# Shaping a minibinder for a Hyphomicrobium acetyltransferase

Target, ribosomal protein S18-alanine N-acetyltransferase from Hyphomicrobium: MPSAAIPLDPKNLSLLWASPERAEEIAALHARLFEQAWDAESIIRLIEHPASSSFIAQIREPRALAGFVIGRIAADEAEVLSIGVAPEWQRRGIGRHMAEGLVRAARRAEVKRLFLEVAADNDAAITLYEGLGFKIVGARKAYYQRAGAANVDAVILALDL

Starting binder, 63 residues: MKRRSYQVEIKHKGKTYRFKKEDSDNAAIDLFGLLMAFRKKGFDTEEALKELKKQSNELYLER

Predicted structure:
């Protein structure tokens, strides 16, 4: 399937508020993407927090949960705590779409800085975020665990708004 | 089928501010940003955010 070459029709995608009713689906997706997966109960606590700014990417046809952003806005700063796209929906621009939407919302909310962390070996995500104006501002040594391999640093990126 | 939209309101010192946004790939996140701007200005947006969350879930379930 040559799915990586075809961007998703924007009309077939909705960015929806992440609700507790979707937490089991979000947790299942998180577990497919991360070695240190978060369970549904933890996700409920995160998305119900008053500072939460958490969204999902919903495919209309066929109906599917394609991605999530779990984040928060406090005072003049916003932080992405976790972001992911389902493997079968990757390389279709969904990650970029979620990031662009969050940046637009943060600007409207008059947030001054938006932070996110990505694995240091995720060159595609780093390139995407740099293309949106993010700058690398730090790292966390050996942050991400990999089965059967050395841990991977996290790169911290920030966008001044 | 009729077009679906988000509709929320903020009440502040006897005045009502109403927001409507047609459903689109960005409607919920854009309206969230607007509500956060009002919160930063001291408006109580708690009920509007609850309503946005409810409407987002309802639009999903209707599909």
């Amino acid at each position: 399937m040559p799915s990586a070459a075809i961007p998703l029709d924007p009309k077939n995608l909705s960015l929806l508020w992440a609700s507790p009713e979707r937490a089991e689906e979000i947790a299942a997706l998180h577990a497919r993407l991360f070695e240190q997966a978060w369970d549904a109960e933890s996700i409920i606590r995160l998305i119900e927090h008053p500072a939460s700014s958490s969204f999902i990417a919903q495919i209309r046809e066929p109906r599917a949960l394609a991605g999530f952003v779990i984040g928060r806005i406090a005072a003049d700063e916003a932080e992405v705590l976790s972001i992911g796209v389902a493997p079968e929906w990757q390389r279709r621009g969904i990650g970029r779409h979620m990031a662009e939407g969050l940046v637009r919302a943060a600007r409207r909310a008059e947030v001054k800085r938006l932070f996110l962390e990505v694995a240091a070996d995720n060159d595609a995500a780093i390139t995407l975020y740099e293309g949106l104006g993010f700058k690398i501002v730090g790292a966390r040594k050996a942050y991400y665990q990999r089965a059967g391999a050395a841990n991977v640093d996290a790169v911290i990126l920030a966008l001044d708004l | 089928m009729k077009r679906r939209s988000y509709q929320v309101e903020i009440k502040h010192k006897g005045k009502t501010y109403r927001f409507k946004k047609e459903d689109s790939d960005n409607a919920a996140i854009d309206l969230f940003g607007l509500l956060m701007a009002f919160r930063k200005k001291g408006f109580d947006t708690e009920e509007a955010l609850k309503e946005l969350k409810k409407q987002s879930n309802e639009l999903y379930l209707e599909r």

The binder's two helices face a site built from target strands carrying Leu15, Leu16, Trp17 and Phe55, and a target helix running from His97 to Ala109. Nothing here is measured: every structure and every effect on binding is a computed prediction.

Each candidate makes substitutions in the incumbent, the best binder so far, and is compared with it. Substituted residues always belong to the binder, and the residues they contact to the target.

## The two helices and the target's strands

Gly33, in the first helix, grazes target Ala105, Arg108 and Ala109, while Asn57, in the second, brushes Ser19 and Glu21. What follows from Gly33 to Ala with Asn57 to Gln?

Result: The candidate ranks worse and has no reliable pose. A methyl group at 33 may crowd the target helix, though Gln57 could also be responsible.

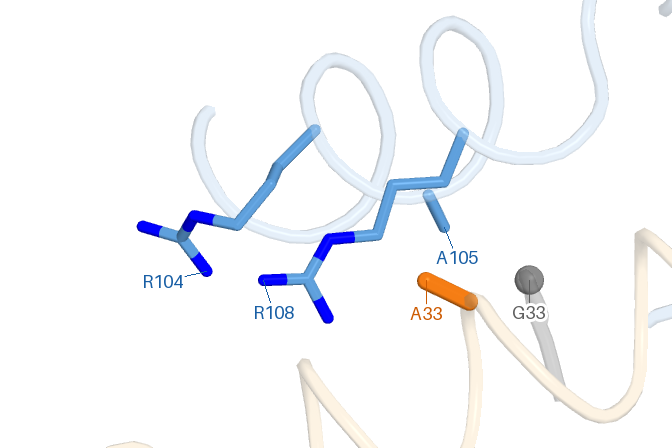
Gly33 to Ala near target Arg104, Ala105 and Arg108, with the old side chain gray, the new one orange and target residues blue. These views use one predicted model apiece and draw its polar contacts as dashes; the text goes by what most predictions agree on, which may be fewer bonds.

Phe32 rests on target Trp17, Ser53 and Phe55. Ser56 lies against Trp17 and hydrogen-bonds to its backbone. How do Phe32 to Met and Ser56 to Asp fare?

Result: The pair is predicted to impair binding, and the placement becomes uncertain. Flexible methionine may fit less snugly, or aspartate may be costly to bury.

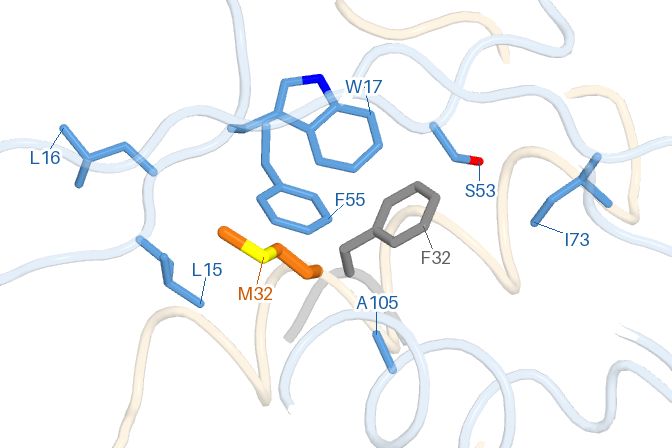
Phe32 to Met beside target Trp17, Ser53 and Phe55.

Asp25 hydrogen-bonds to target His97 and, through its main chain, to the Leu15 backbone. Ala37 skims Arg108 and Ala109. What about Asp25 to Phe with Ala37 to Asp?

Result: The modelled interface deteriorates, leaving no trustworthy pose. Either new side chain may be too large for its spot.

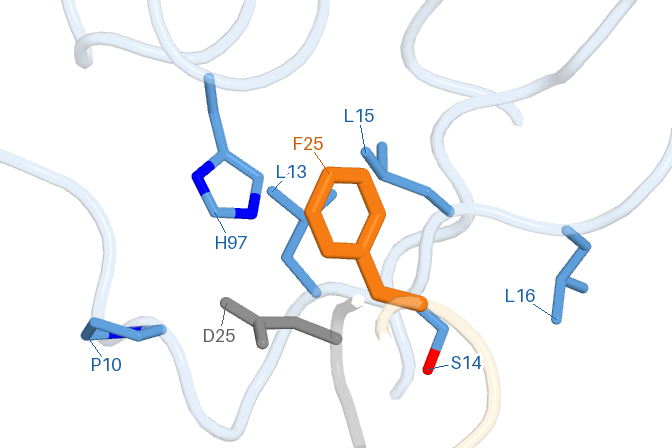
Asp25 to Phe, overlaid on the incumbent's pose, near target Leu15 and His97.

Ala28 just reaches target Leu15, Leu16, Trp17 and Phe55, while Ile29 sits on Phe55, Gly101 and Leu102. What do Ala28 to Leu and Ile29 to Leu do?

Result: This candidate ranks better and becomes the incumbent. Leu28 packs against Leu16 and Trp17, and Leu29 against Leu15, Phe55, Gly101 and Ala105. Fuller hydrophobic contact probably outweighs the loss of binder Asp25's main-chain bond, though neither leucine can be credited alone.

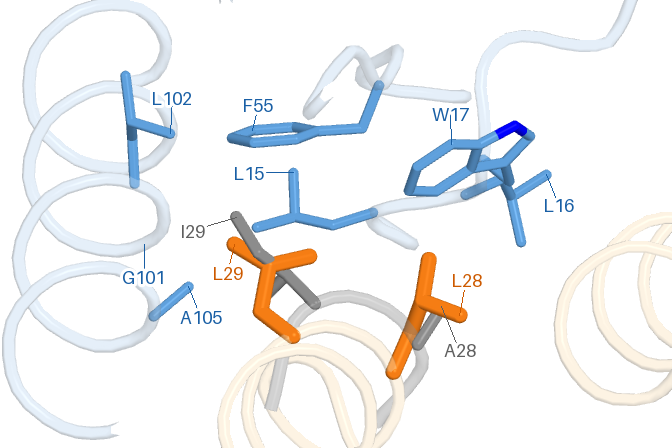
Ala28 to Leu and Ile29 to Leu among target Leu15, Leu16, Trp17 and Phe55.

## The first helix and its polar borders

Lys40 forms a salt bridge with target Asp76 and bonds to the Glu110 backbone. Leu61 glances off target Arg63. Do Lys40 to Arg and Leu61 to Gly matter?

Result: They are predicted to be tolerated, and the incumbent stays. Arg40 lies against Asp76 and bonds to the Ala75 backbone, perhaps an even exchange of polar contacts. Gly61 makes no lasting contact.

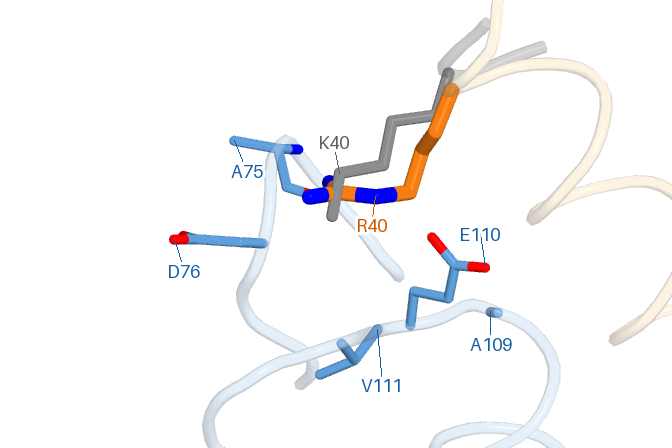
Lys40 to Arg near target Ala75, Asp76 and Glu110.

Leu29 occupies the patch around target Phe55, and Phe32 leans on Trp17 and Ser53. What happens with Leu29 to Ser and Phe32 to His?

Result: The substitutions are predicted to destabilize the complex severely, and no dependable pose emerges. Both put polar groups where hydrophobic packing is probably needed.

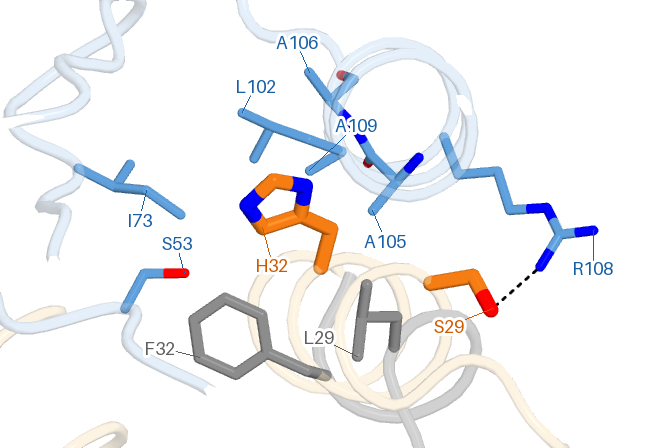
Leu29 to Ser and Phe32 to His, with target Ser53, Ile73, Leu102 and Ala105.

Leu34 makes faint contact with target Arg108, and Ala37 nestles against Ala109. How does Leu34 to Val with Ala37 to Ile compare?

Result: It ranks worse. Val34 loses touch with the target, while Ile37 spreads over Arg108, Ala109 and Glu110. The added contacts do not explain the decline, but both β-branched residues form helices less readily than those they replace.

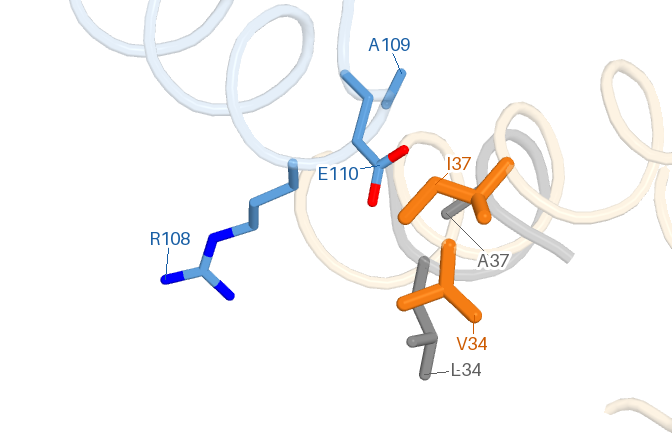
Leu34 to Val and Ala37 to Ile beside target Arg108, Ala109 and Glu110.

Leu28 covers target Leu16 and Trp17. Asp30 makes a salt bridge to Arg104 and a backbone hydrogen bond with Arg108. What comes of Leu28 to Ser and Asp30 to Glu?

Result: The pair is predicted to be highly damaging, with no settled pose. Serine gives up hydrophobic bulk, and glutamate, although still acidic, may misplace the charge.

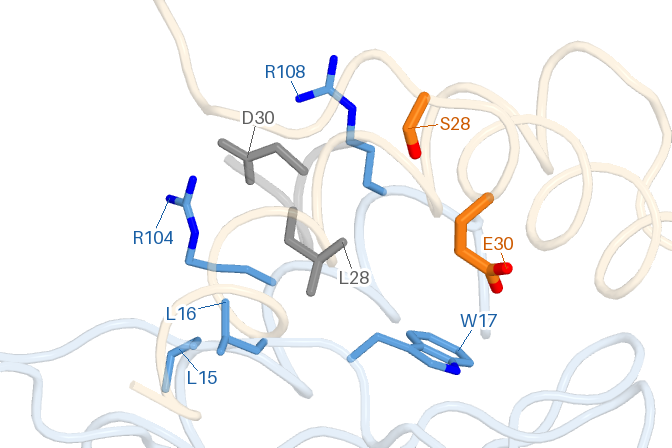
Leu28 to Ser and Asp30 to Glu, overlaid on the incumbent's pose, near target Leu16, Trp17, Arg104 and Arg108.

Arg39 lightly touches target Pro50 and Ile73, while Lys53 lies along Trp17. What is the effect of Arg39 to Ser with Lys53 to Arg?

Result: The ranking hardly moves, so the incumbent remains. Ser39 has no persistent partner, and Arg53 still covers Trp17, probably because either long side chain can lie across the ring.

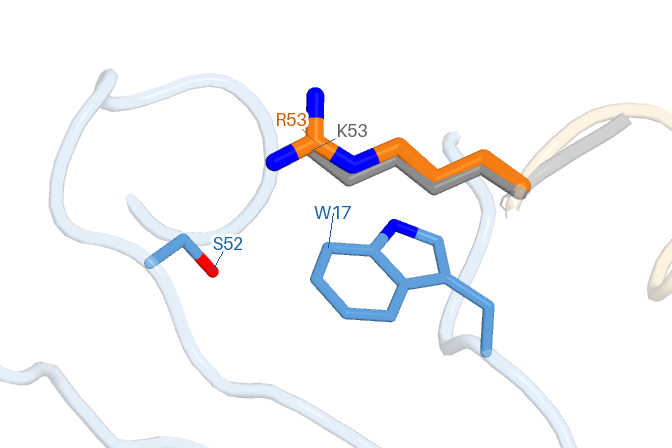
Lys53 to Arg beside target Trp17 and Ser52.

## The rim and the Phe55 patch

Tyr60 packs against target Leu16, Arg22, Gln58 and Arg63, with a backbone hydrogen bond to the last. How does the complex respond to Tyr60 to Ile, plus Arg39 to Tyr near Pro50?

Result: The modelled interface deteriorates sharply, and the binder cannot be placed with confidence. Isoleucine may not replace the broad ring at 60, or a ring may not fit at 39.

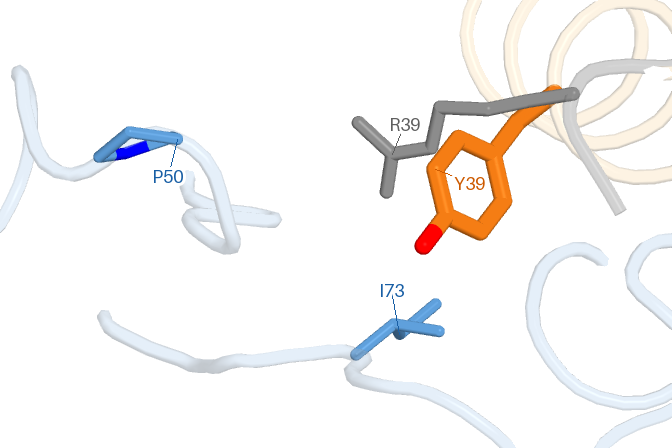
Arg39 to Tyr, overlaid on the incumbent's pose, near target Pro50 and Ile73.

Asp30 pairs with target Arg104, and Arg39 sits at the edge by Pro50 and Ile73. What do Asp30 to Trp and Arg39 to Trp bring?

Result: This candidate ranks far worse and lacks a credible pose. The lost salt bridge and the bulk of the indole rings are both plausible causes.

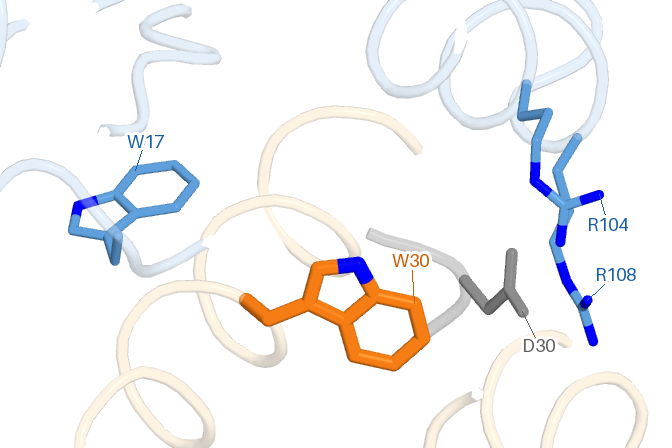
Asp30 to Trp, overlaid on the incumbent's pose, with target Trp17, Arg104 and Arg108.

Leu29 fits between target Phe55 and Gly101, and Tyr60 spans Leu16 and Gln58. What if Leu29 to Phe accompanies Tyr60 to Val?

Result: The changes are predicted to impair binding greatly, and the pose is unresolved. Phenylalanine may overfill its space, while valine may leave Tyr60's partners uncovered.

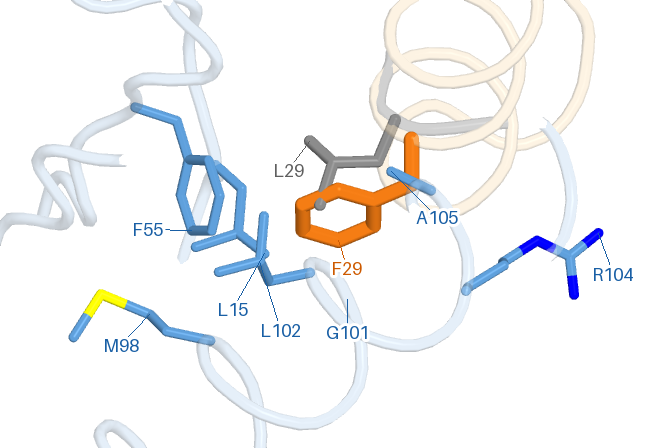
Leu29 to Phe among target Leu15, Phe55, Gly101 and Ala105.

Asp25 touches and hydrogen-bonds to target His97, and the binder's Arg63 grazes the target's own Arg63. Where do Asp25 to Pro and Arg63 to Val lead?

Result: They are predicted to be tolerated, without displacing the incumbent. Pro25 packs on Pro10 and His97 and regains the main-chain bond to Leu15, while Val63 meets target Arg63. Proline often suits the start of a helix, and its contacts may offset the lost side-chain bond.

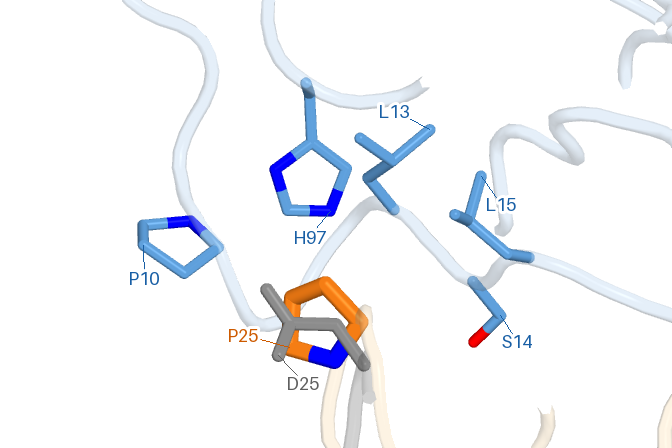
Asp25 to Pro near target Pro10, Leu15 and His97.

Leu29 contacts target Leu15, Phe55, Gly101 and Ala105, whereas binder Arg63 only skims the surface. How do Leu29 to Lys and Arg63 to Asp perform?

Result: The candidate ranks much worse, with no convincing pose. Burying lysine's charge in a nonpolar patch is the likelier cause, though Asp63 is not tested alone.

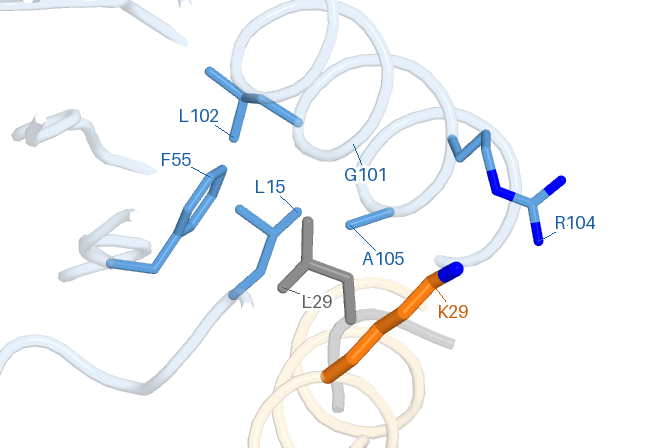
Leu29 to Lys, overlaid on the incumbent's pose, among target Leu15, Phe55 and Ala105.

## Around target Leu16 and Trp17

Ser56 hydrogen-bonds to the backbone of target Trp17, and Asn57 to Glu21. What is the outcome of Ser56 to Thr with Asn57 to Met?

Result: The pair is predicted to be strongly advantageous and becomes the incumbent. Both hydrogen bonds disappear, Thr56 packs on Leu16, and Met57 just reaches it. Elsewhere, binder Asp25 bonds to the Leu15 backbone and Asp30 packs against Arg104, while Leu28 leaves Leu16 and Leu29 leaves Leu15. Nonpolar cover for Leu16 and this resettling may explain the gain, which cannot be assigned to either substitution.

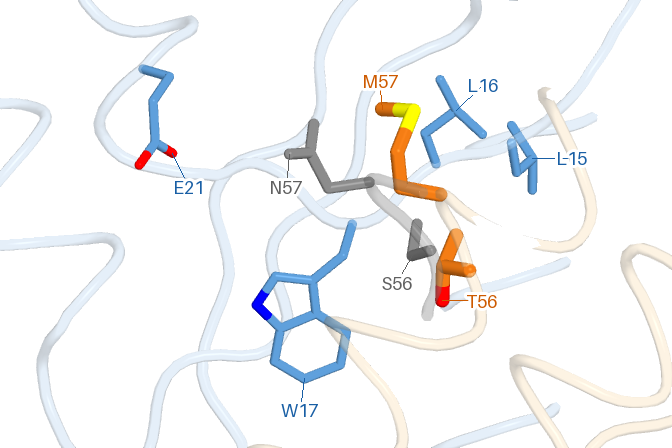
Ser56 to Thr and Asn57 to Met near target Leu16, Trp17 and Glu21.

Tyr60 now lies on target Ser14, Leu16, Gln58 and Arg60, while Gln7, in a binder strand, has no steady partner. What about Gln7 to Thr and Tyr60 to Glu?

Result: They are predicted to destabilize the complex, and the pose changes. Thr7 stays out of contact. Glu60 keeps Ser14 and forms a salt bridge with target Arg60, which apparently cannot replace the ring's wider packing.

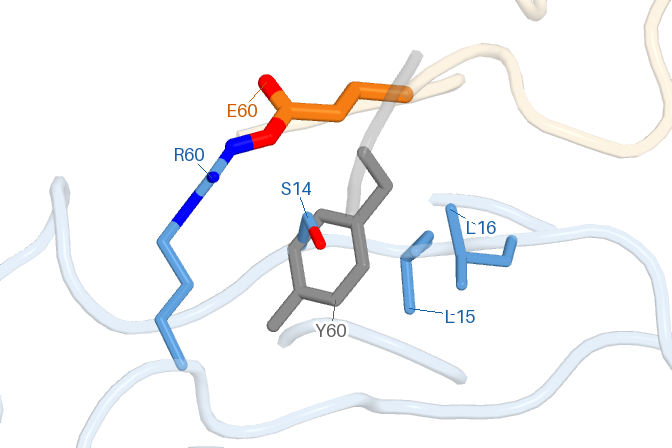
Tyr60 to Glu, with the incumbent overlaid on the new pose, near target Ser14, Leu16 and Arg60.

Phe32 rests against target Trp17, Ser53 and Phe55, and Met36 brushes Ile73 and Ala109. How do Phe32 to Ile and Met36 to Ala compare?

Result: The candidate ranks about level, and the incumbent is kept. Ile32 retains Trp17 and Ser53 but loses Phe55, and Ala36 packs on Ile73. A compact hydrophobic residue seems sufficient at 32, at least alongside Ala36.

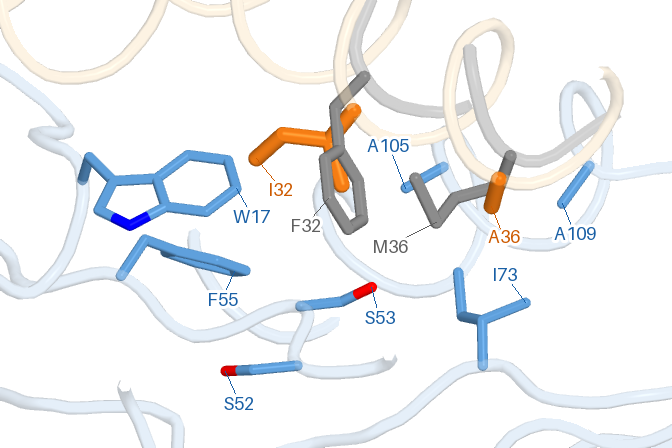
Phe32 to Ile and Met36 to Ala among target Trp17, Ser53, Phe55 and Ile73.

Leu28 now packs on target Phe55, which Phe32 also touches. What happens when Leu28 to Pro joins Phe32 to Ile?

Result: The combination is predicted to be very damaging, and no firm pose is found. Since Ile32 is tolerated with Ala36, suspicion falls on Pro28, which could distort the helix and give up leucine's packing.

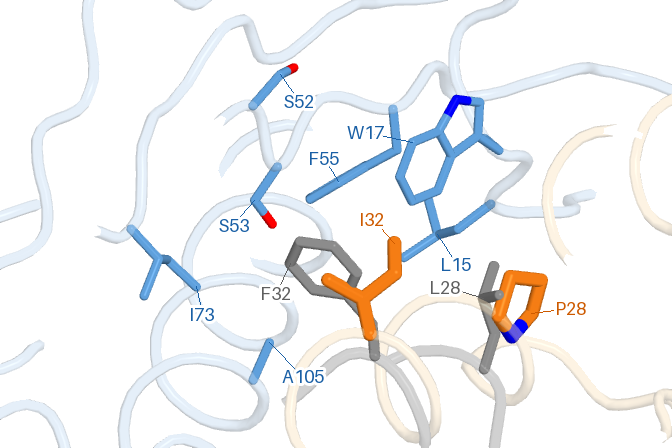
Leu28 to Pro and Phe32 to Ile near target Leu15, Trp17 and Phe55.

Asp25 packs on target Leu15 and His97 and hydrogen-bonds to both, while binder Arg63 bonds to Ser14. What do Asp25 to Ser and Arg63 to Ala do?

Result: The modelled interface deteriorates markedly. Ser25 touches Leu13 and bonds to Leu15 through its main chain but loses His97. Ala63 trades the Ser14 bond for packing on target Arg60 and Arg63. Losing His97, which the tolerated proline still touches, may matter, but the two effects cannot be separated.

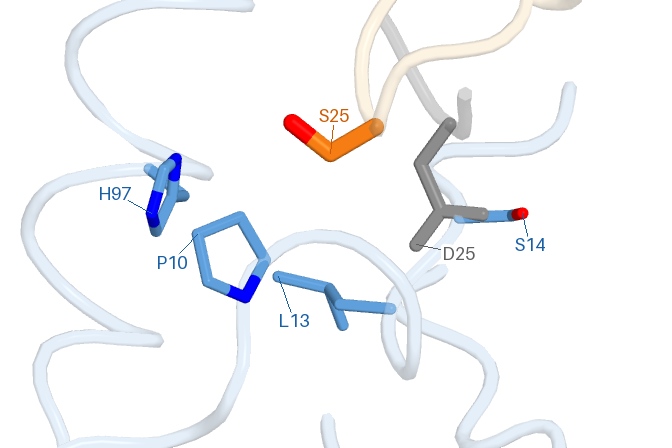
Asp25 to Ser, with the incumbent overlaid on the new pose, near target Leu13, Ser14 and His97.

## What this target wants

The best design carries Ala28 to Leu, Ile29 to Leu, Ser56 to Thr and Asn57 to Met. It ranks far better than the start, and its interface is predicted with confidence.

Its sequence: MKRRSYQVEIKHKGKTYRFKKEDSDNALLDLFGLLMAFRKKGFDTEEALKELKKQTMELYLER

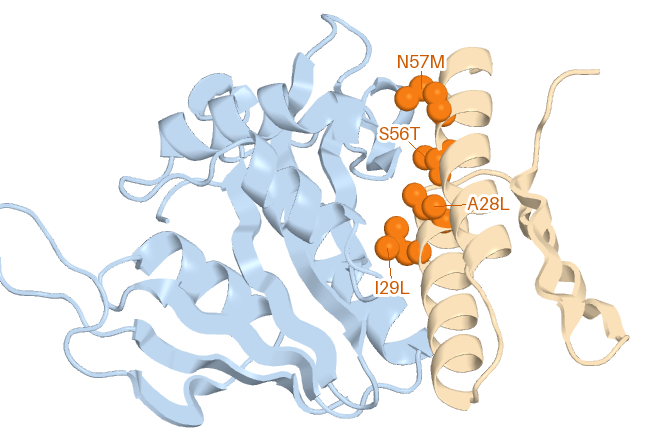
The final complex, with the target pale blue, the binder pale orange and side chains that differ from the start as orange spheres.

The predictions favor a hydrophobic center: leucines at binder positions 28 and 29 against target Phe55 and the neighboring helix, and phenylalanine at 32 against Trp17, or isoleucine when paired with Ala36. On the second helix, they favor Thr56 with Met57 near target Leu16, the broad ring of Tyr60, and a long side chain at 53 across Trp17.

Around that center, the preferred binder has aspartate, or possibly proline, at 25 touching target His97, Asp30 pairing with Arg104 and Arg108, and a basic residue at 40 near Asp76. It stays small at 33 and 37, facing the target helix.

Because substitutions come in pairs, individual blame remains an inference. Still, the predictions argue against polar residues at 28, 29 and 32, proline at 28, aromatic rings at 25, 29, 30 and 39, and smaller replacements for Tyr60.